Editing a minibinder against peptide deformylase

A tryptophan, with its broad indole ring, is the most distinctive residue at this site on the target, a peptide deformylase from Elusimicrobiota. The binder is a helical protein of 64 residues. Every structure and binding effect described here is computed, and none is measured.

Target sequence: MAVLKICRYGEPVLRQRTKPAEYGEIAGRLPELLRDMWDTCAAANGVGLAANQIGLPLRLAVIALPVGKDQVRRFVLLNPKIVGKAGLMEEDEGCLSFPGFFAPTKRYAEVKVRAQDEEGRHYELSARGLLAKALQHEIDHLDGKLLIDRVAPVDKSQVKDHLKEVVRSWDKPQSNKAGQKQNGKA

Starting binder: QNTEPLTAREAIREALDAFERTDDNAELAAVTENAGMRTSDPDTKRYLFTLFLRHARSAELEQQ

Computed backbone of the complex, before any changes:
Amino acid sequence: MAVLKICRYGEPVLRQRTKPAEYGEIAGRLPELLRDMWDTCAAANGVGLAANQIGLPLRLAVIALPVGKDQVRRFVLLNPKIVGKAGLMEEDEGCLSFPGFFAPTKRYAEVKVRAQDEEGRHYELSARGLLAKALQHEIDHLDGKLLIDRVAPVDKSQVKDHLKEVVRSWDKPQSNKAGQKQNGKA
Amino acid sequence: QNTEPLTAREAIREALDAFERTDDNAELAAVTENAGMRTSDPDTKRYLFTLFLRHARSAELEQQ
């Protein structure tokens, strides 16, 4: 069916903490909902999408993990819960509800997640790398947590001084910098 | 709000001017978000978006 509107930062549904859903109560509508979520995620070139982001306070998310040329591996996360975590990684992270924004975040390098699939069957998933980041990102959404929760509060005098430093640096020889790494949404 | 494109330097100056005018975190978040959206320079955009996120975080903490 459709590419749905993605809720942007500021919309109250993004801050709603979801509760576990009963599969039997949603089973009839789940296939069409998942199709729309997959279409919406793909159209936005995202790695994942939580139901909060399409206006539904339902404990459901999807992940479309790139695994090869023109290939994605799909995961359905109904009622997901992190049950194990280890290590640390820091990479740029973006979010479809903050289009164009990327910031470095710290995440667990490895996670173990329990969830239900599209048929309500329970499964367990151990993940590293991009999948581990995507799982943590999407579960944050379902807990009403956002990318901005992963950044430090501001010290305005330090920011003002830094902006003055940036302006002053325009008179210095330019160095080459690599572009920002595309994250896709995790 | 204004949607006209900004050079990297113009975007940074709009942010600095706002910091000289106000201490309000929500207003500073809005200015840095707008300036970041209006510049095409990737390093400047990333910097202004980081400022947006931090000020939005601080504004939310003030509401708690």

Each design makes one edit to the parent sequence, meaning the best binder so far. An edit carries forward only if it is predicted to improve on that parent.

Design 1. Binder Glu20, in helix 1, only grazes target Lys160 and Lys164. Is binding enhanced by the E20R edit? Prediction: no, essentially unaltered. Arg20 still skims Lys160. The position is probably too peripheral for a charge reversal to matter, even beside two lysines.

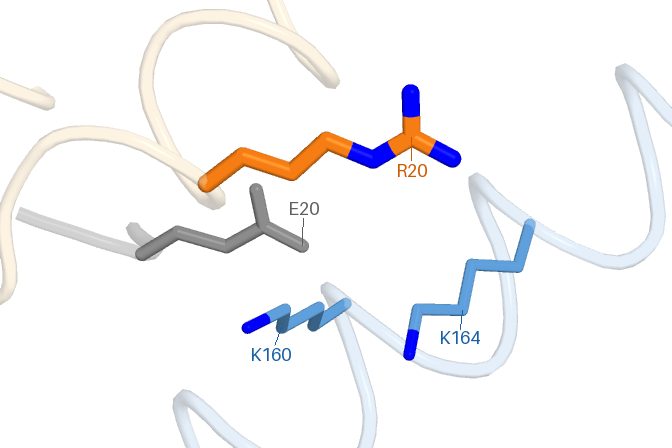
The E20R edit near target Lys160 and Lys164, with the old side chain gray, the new one orange and target residues blue. Throughout, dashed lines are the polar contacts of just the one model drawn; the text goes by what most predictions agree on, which may be fewer bonds.

Design 2. Binder Ser58, in helix 3, hydrogen-bonds to the backbone of target Val154. Would S58V make the binder better? Prediction: probably not; it looks worse. The complex cannot be modelled reliably, so the new contacts are unknown. Valine's side chain cannot hydrogen-bond, and its branching suits helices poorly; either could explain the loss.

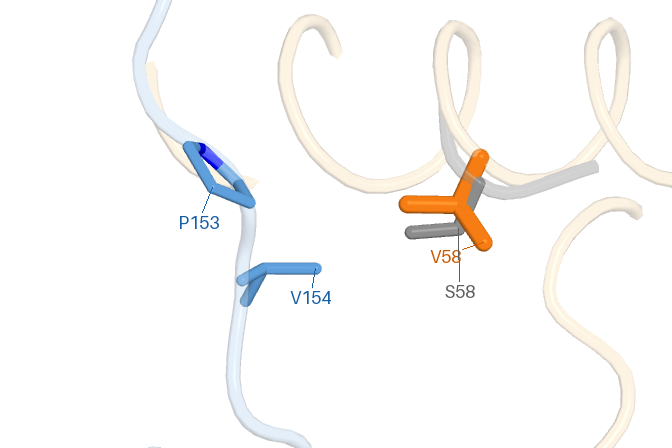
The S58V edit beside target Pro153 and Val154.

Design 3. Binder Arg9, in helix 1, lies against target Trp170. Does the R9M variant bind less or more avidly than the parent sequence? Prediction: less avidly. No dependable binding position emerges. Methionine is long and flexible like arginine, but may miss the attraction between a positive charge and the face of an indole ring.

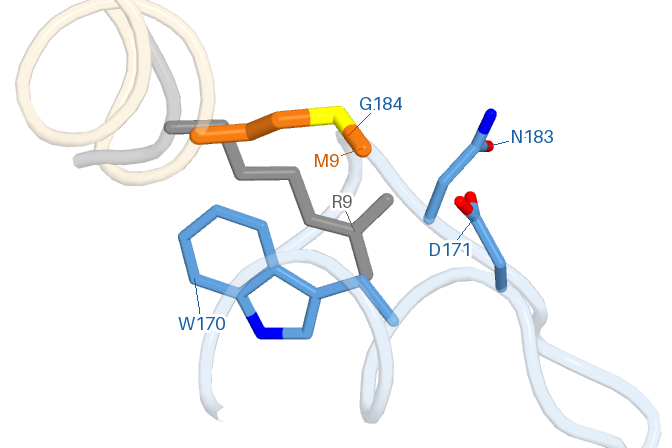
The R9M edit with target Trp170, Asp171, Asn183 and Gly184.

Design 4. Binder Ile12, in helix 1, nestles against target Leu163 and Trp170. How does I12F change affinity for the target? Prediction: it probably leaves it unchanged. Phe12 keeps those partners and reaches target Val166, while binder Arg9 and Arg13 gain salt bridges to target Asp171. This greasy patch seems to have room for a ring, though the added contacts bring no evident benefit.

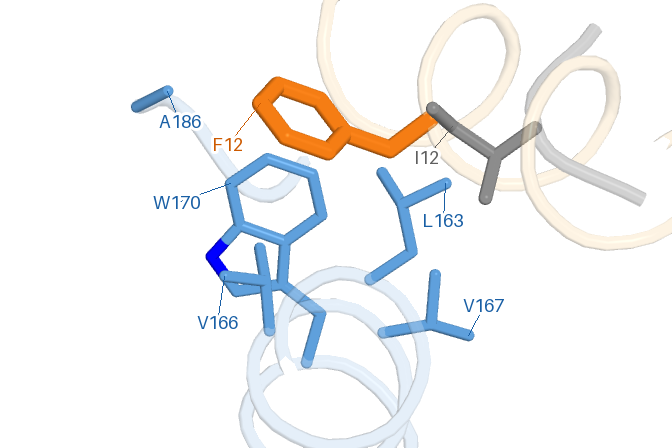
The I12F edit among target Leu163, Val166, Val167, Trp170 and Ala186.

Design 5. Binder Ser58 has its hydrogen bond to the target's Val154 backbone. Suppose S58H were present: would the binder become poorer? Prediction: no, about as good as before. His58 preserves that bond and leans on target Pro153 and Val154, while binder Leu61 lets go of Pro153. Since the larger histidine succeeds where valine falters, hydrogen bonding probably matters more here than size.

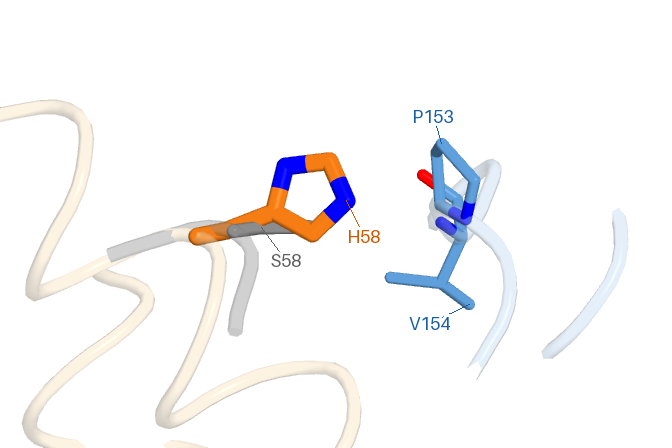
The S58H edit beside target Pro153 and Val154.

Design 6. Binder Arg54, in helix 3, rests on Val154 in a target loop. Categorise R54F: affinity-enhancing, affinity-reducing or affinity-neutral. Prediction: affinity-reducing. The placement of the binder becomes uncertain. A rigid ring may follow this loop less well than a flexible arginine, and it offers no hydrogen bonds to the loop's backbone.

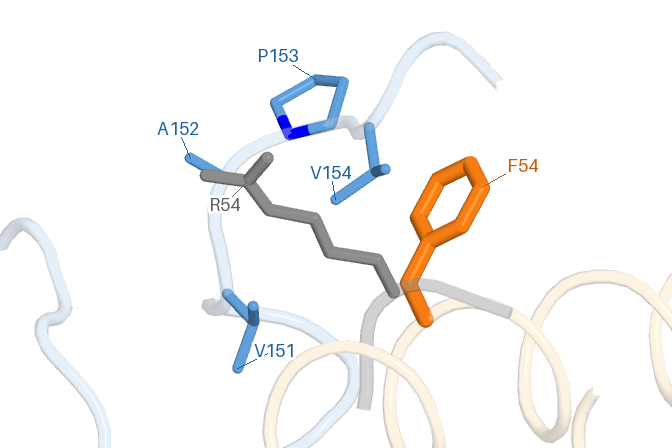
The R54F edit along target Val151, Ala152, Pro153 and Val154.

Design 7. Binder Glu20 sits just within reach of target Lys160 and Lys164. Is binding enhanced by E20K? Prediction: no, essentially unaltered. Lys20 brushes Lys160, as arginine does. A second tolerated charge reversal supports the idea that this side chain faces mostly solvent.

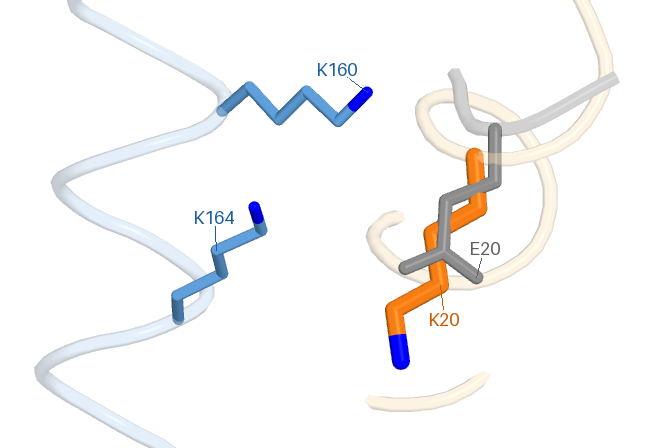
The E20K edit near target Lys160 and Lys164.

Design 8. Binder Ile12 meets the nonpolar surfaces of target Leu163 and Trp170. Would I12Q make the binder better? Prediction: probably not; it looks worse. No trustworthy arrangement of the two chains results. Isoleucine and phenylalanine both serve here, so the likely problem is a polar amide giving up its water without finding a partner.

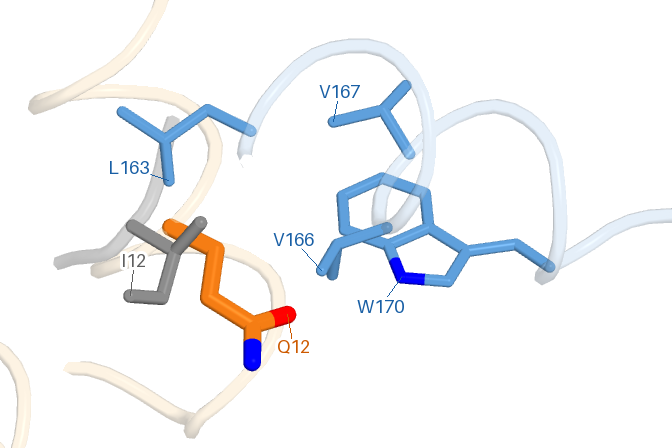
The I12Q edit among target Leu163, Val166, Val167 and Trp170.

Design 9. Binder Leu16, in helix 1, fits against target Leu163, Lys164 and Val167. Does the L16K variant bind less or more avidly than the parent sequence? Prediction: less avidly. The model leaves the docking unresolved. Lysine would bring a charge onto a largely hydrophobic patch, next to the like charge of Lys164, and both effects are plausible costs.

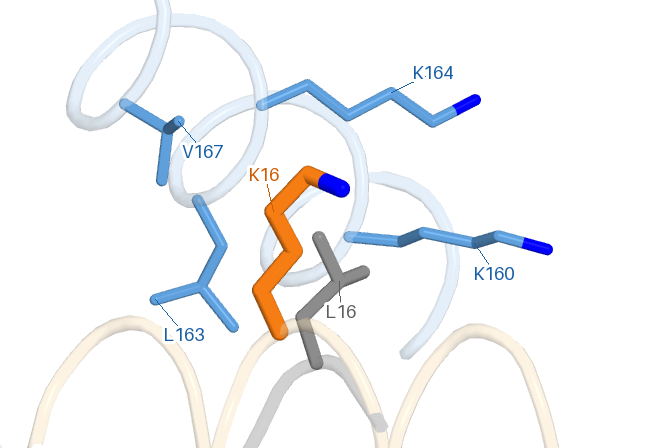
The L16K edit among target Lys160, Leu163, Lys164 and Val167.

Design 10. Binder Phe19, in helix 1, covers target Val159, Lys160 and Leu163. How does F19Q change affinity? Prediction: it probably leaves it unchanged. Gln19 gives up the ring's packing but makes a hydrogen bond to Lys160 through its own backbone. That bond may compensate, or the ring may contribute less than its contacts suggest.

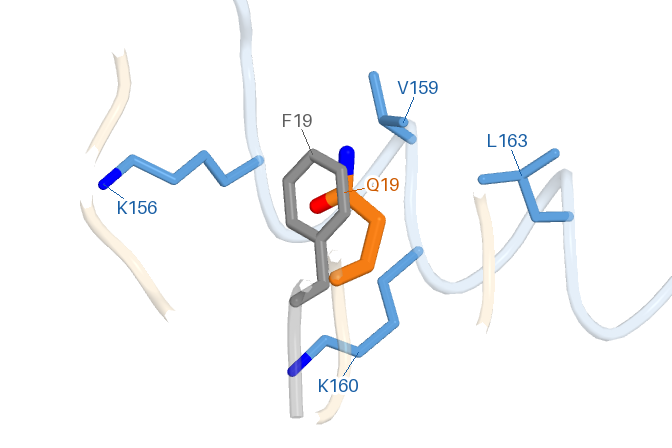
The F19Q edit near target Lys156, Val159, Lys160 and Leu163.

Design 11. Binder Asn25, in helix 2, makes only glancing contact with target Val154 and Lys156. Suppose N25H were present: would the binder become poorer? Prediction: yes, a poorer one. The complex is too uncertain to read, and such faint original contacts do not explain the loss. The ring might crowd Lys156 or disturb the binder's own fold.

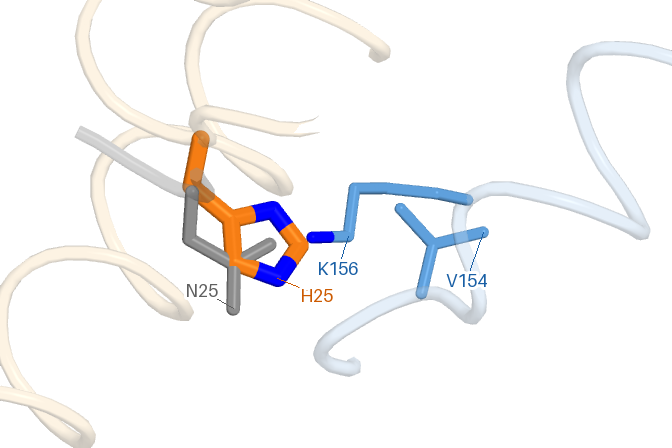
The N25H edit near target Val154 and Lys156.

Design 12. Binder His55, in helix 3, presses against target Val154 and Lys156. Is H55S affinity-enhancing, affinity-reducing or affinity-neutral? Prediction: affinity-enhancing. Ser55 hardly reaches Val154, but binder Phe19 shifts from target Leu163 toward Val154 and Lys156, and binder Glu20 settles against target Lys164. Histidine may fit awkwardly beside Lys156, so that removing it lets the neighbours adjust. H55S enters the parent sequence.

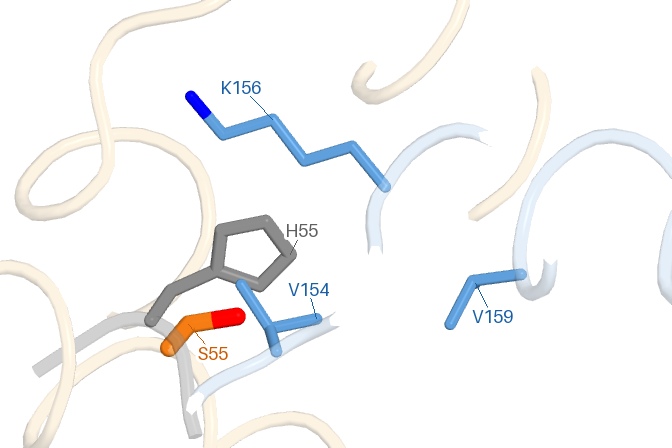
The H55S edit with target Val154, Lys156 and Val159.

Design 13. Binder Arg57, in helix 3, lies along target Ile148, Asp149 and Val151 and forms a salt bridge with Asp149. Is binding enhanced by R57E? Prediction: no, diminished. Glu57 retains the contact with Ile148 but puts a negative charge close to Asp149. Exchanging attraction for repulsion is the likely cause.

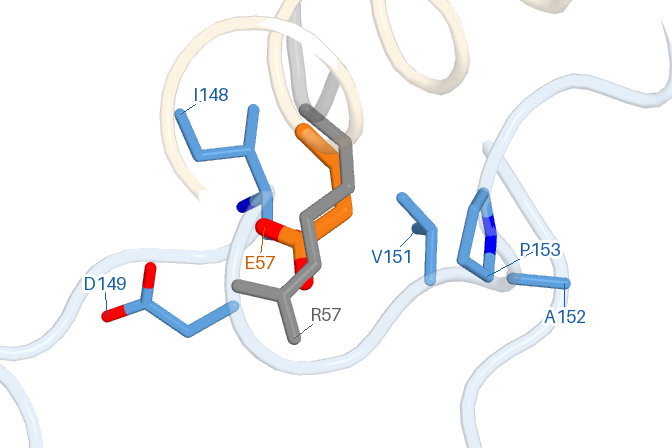
The R57E edit with target Ile148, Asp149, Val151, Ala152 and Pro153.

Design 14. Binder Ser55 is only lightly in touch with target Val154. Would S55L make the binder better? Prediction: probably not; it looks unchanged. Leu55 makes fuller contact with Val154, while binder Phe19 moves from that residue back to target Leu163, perhaps an even trade. Because leucine matches serine, the earlier gain seems to come from losing histidine more than from being small.

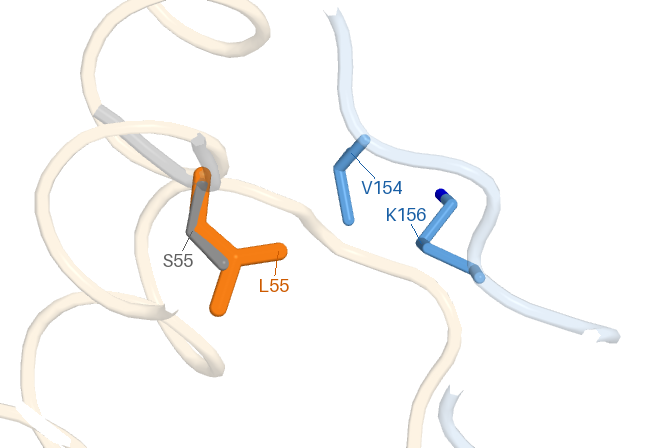
The S55L edit near target Val154 and Lys156.

Design 15. Binder Glu60, in helix 3, hydrogen-bonds to target Tyr9, forms a salt bridge with target Arg15 and touches target Ile148. Does the E60Q variant bind less or more avidly than the parent sequence? Prediction: about equally avidly. Gln60 loses these interactions and hydrogen-bonds to target Asp149 instead. The new bond, with relief from Asp149's nearby negative charge, may offset the losses.

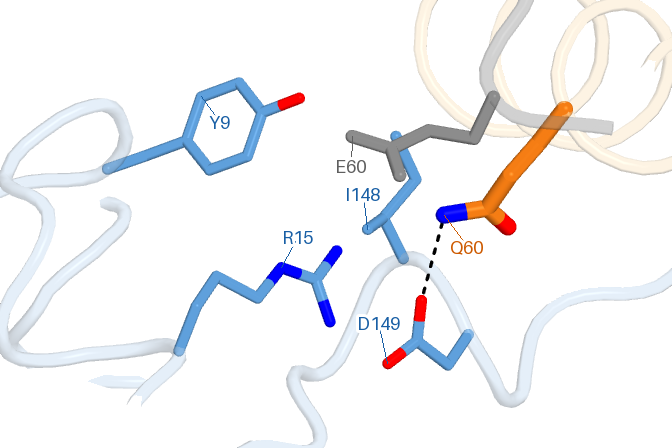
The E60Q edit among target Tyr9, Arg15, Ile148 and Asp149.

Design 16. Binder Leu51, in helix 3, sits against target Val159. How does L51Y change affinity? Prediction: it probably lowers it, and by a large margin. No credible bound structure is obtained. The space between the helices may be too tight for tyrosine's ring, or too nonpolar for its hydroxyl.

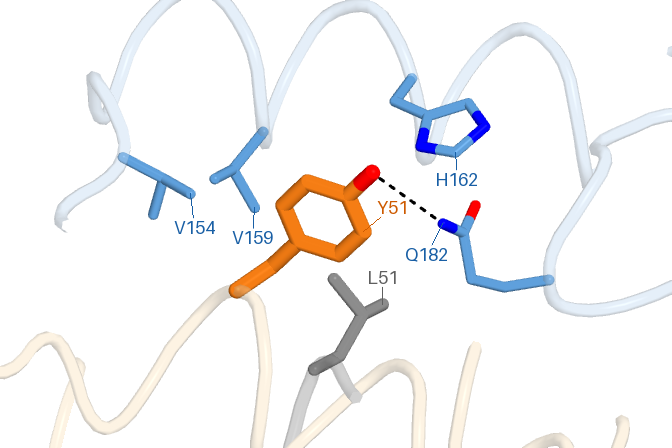
The L51Y edit with target Val154, Val159, His162 and Gln182.

Design 17. Binder Phe19 now contacts target Val154, Lys156, Val159 and Lys160. Suppose F19Y were present: would the binder become poorer? Prediction: no, about as good as before. Tyr19 exchanges Val154 for target Leu163 and keeps the other partners. With glutamine also tolerated earlier, this position appears to accept polar groups, perhaps because it borders flexible lysines.

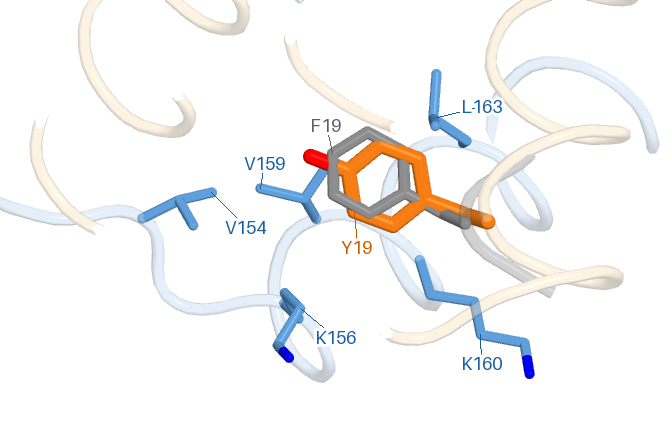
The F19Y edit among target Val154, Lys156, Val159, Lys160 and Leu163.

Design 18. Binder Ala56, in helix 3, touches target Tyr9 and Ile148. Categorise A56L: affinity-enhancing, affinity-reducing or affinity-neutral. Prediction: affinity-enhancing, by a large margin. Leu56 has the same partners, so the contacts alone do not explain the gain, especially as binder Arg54 loses hydrogen bonds to the backbone of target Ala152 and Pro153. The larger side chain probably fills a hydrophobic hollow that alanine leaves partly empty. A56L enters the parent sequence.

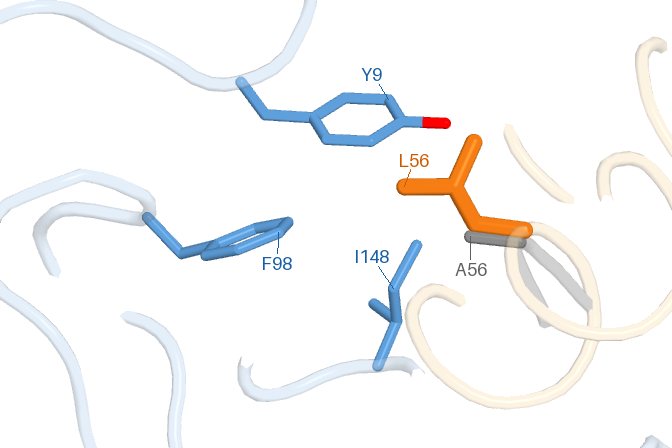
The A56L edit with target Tyr9, Phe98 and Ile148.

The best design overall carries H55S and A56L. It is predicted to bind far better than the starting binder, and its interface is modelled with confidence.

Final binder: QNTEPLTAREAIREALDAFERTDDNAELAAVTENAGMRTSDPDTKRYLFTLFLRSLRSAELEQQ

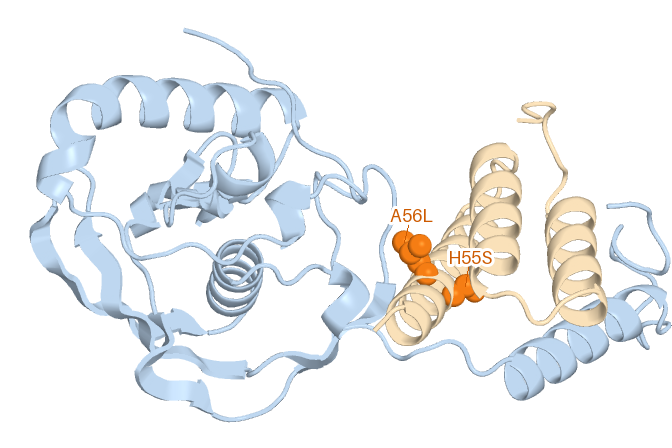
The whole final complex, with the target pale blue, the binder pale orange and the side chains that differ from the start as orange spheres.

The predictions favor a binder that covers the target's hydrophobic patches with well-fitted nonpolar side chains. In helix 3, that means leucine at binder position 56 against target Tyr9 and Ile148, and leucine at 51 against target Val159. In helix 1, it means isoleucine or phenylalanine at 12 and leucine at 16, over target Leu163, Val167 and Trp170. Binder Phe49, Phe52 and Leu53 also cover the target loop around Phe101, though no edit tests them.

Around these patches, the predictions favor binder Arg9 against target Trp170, Arg57 paired with target Asp149, and Arg54 along the target's Val154 loop. Binder position 58 appears to need a hydrogen-bonding side chain, such as serine or histidine, and 55 does better with serine or leucine than with histidine. Positions 19, 20 and 60 tolerate the edits tried without gaining from them. The predictions argue against polar or charged groups at binder positions 12 and 16, a negative charge at 57, valine at 58, methionine at 9, and rings at 25, 54 and above all 51.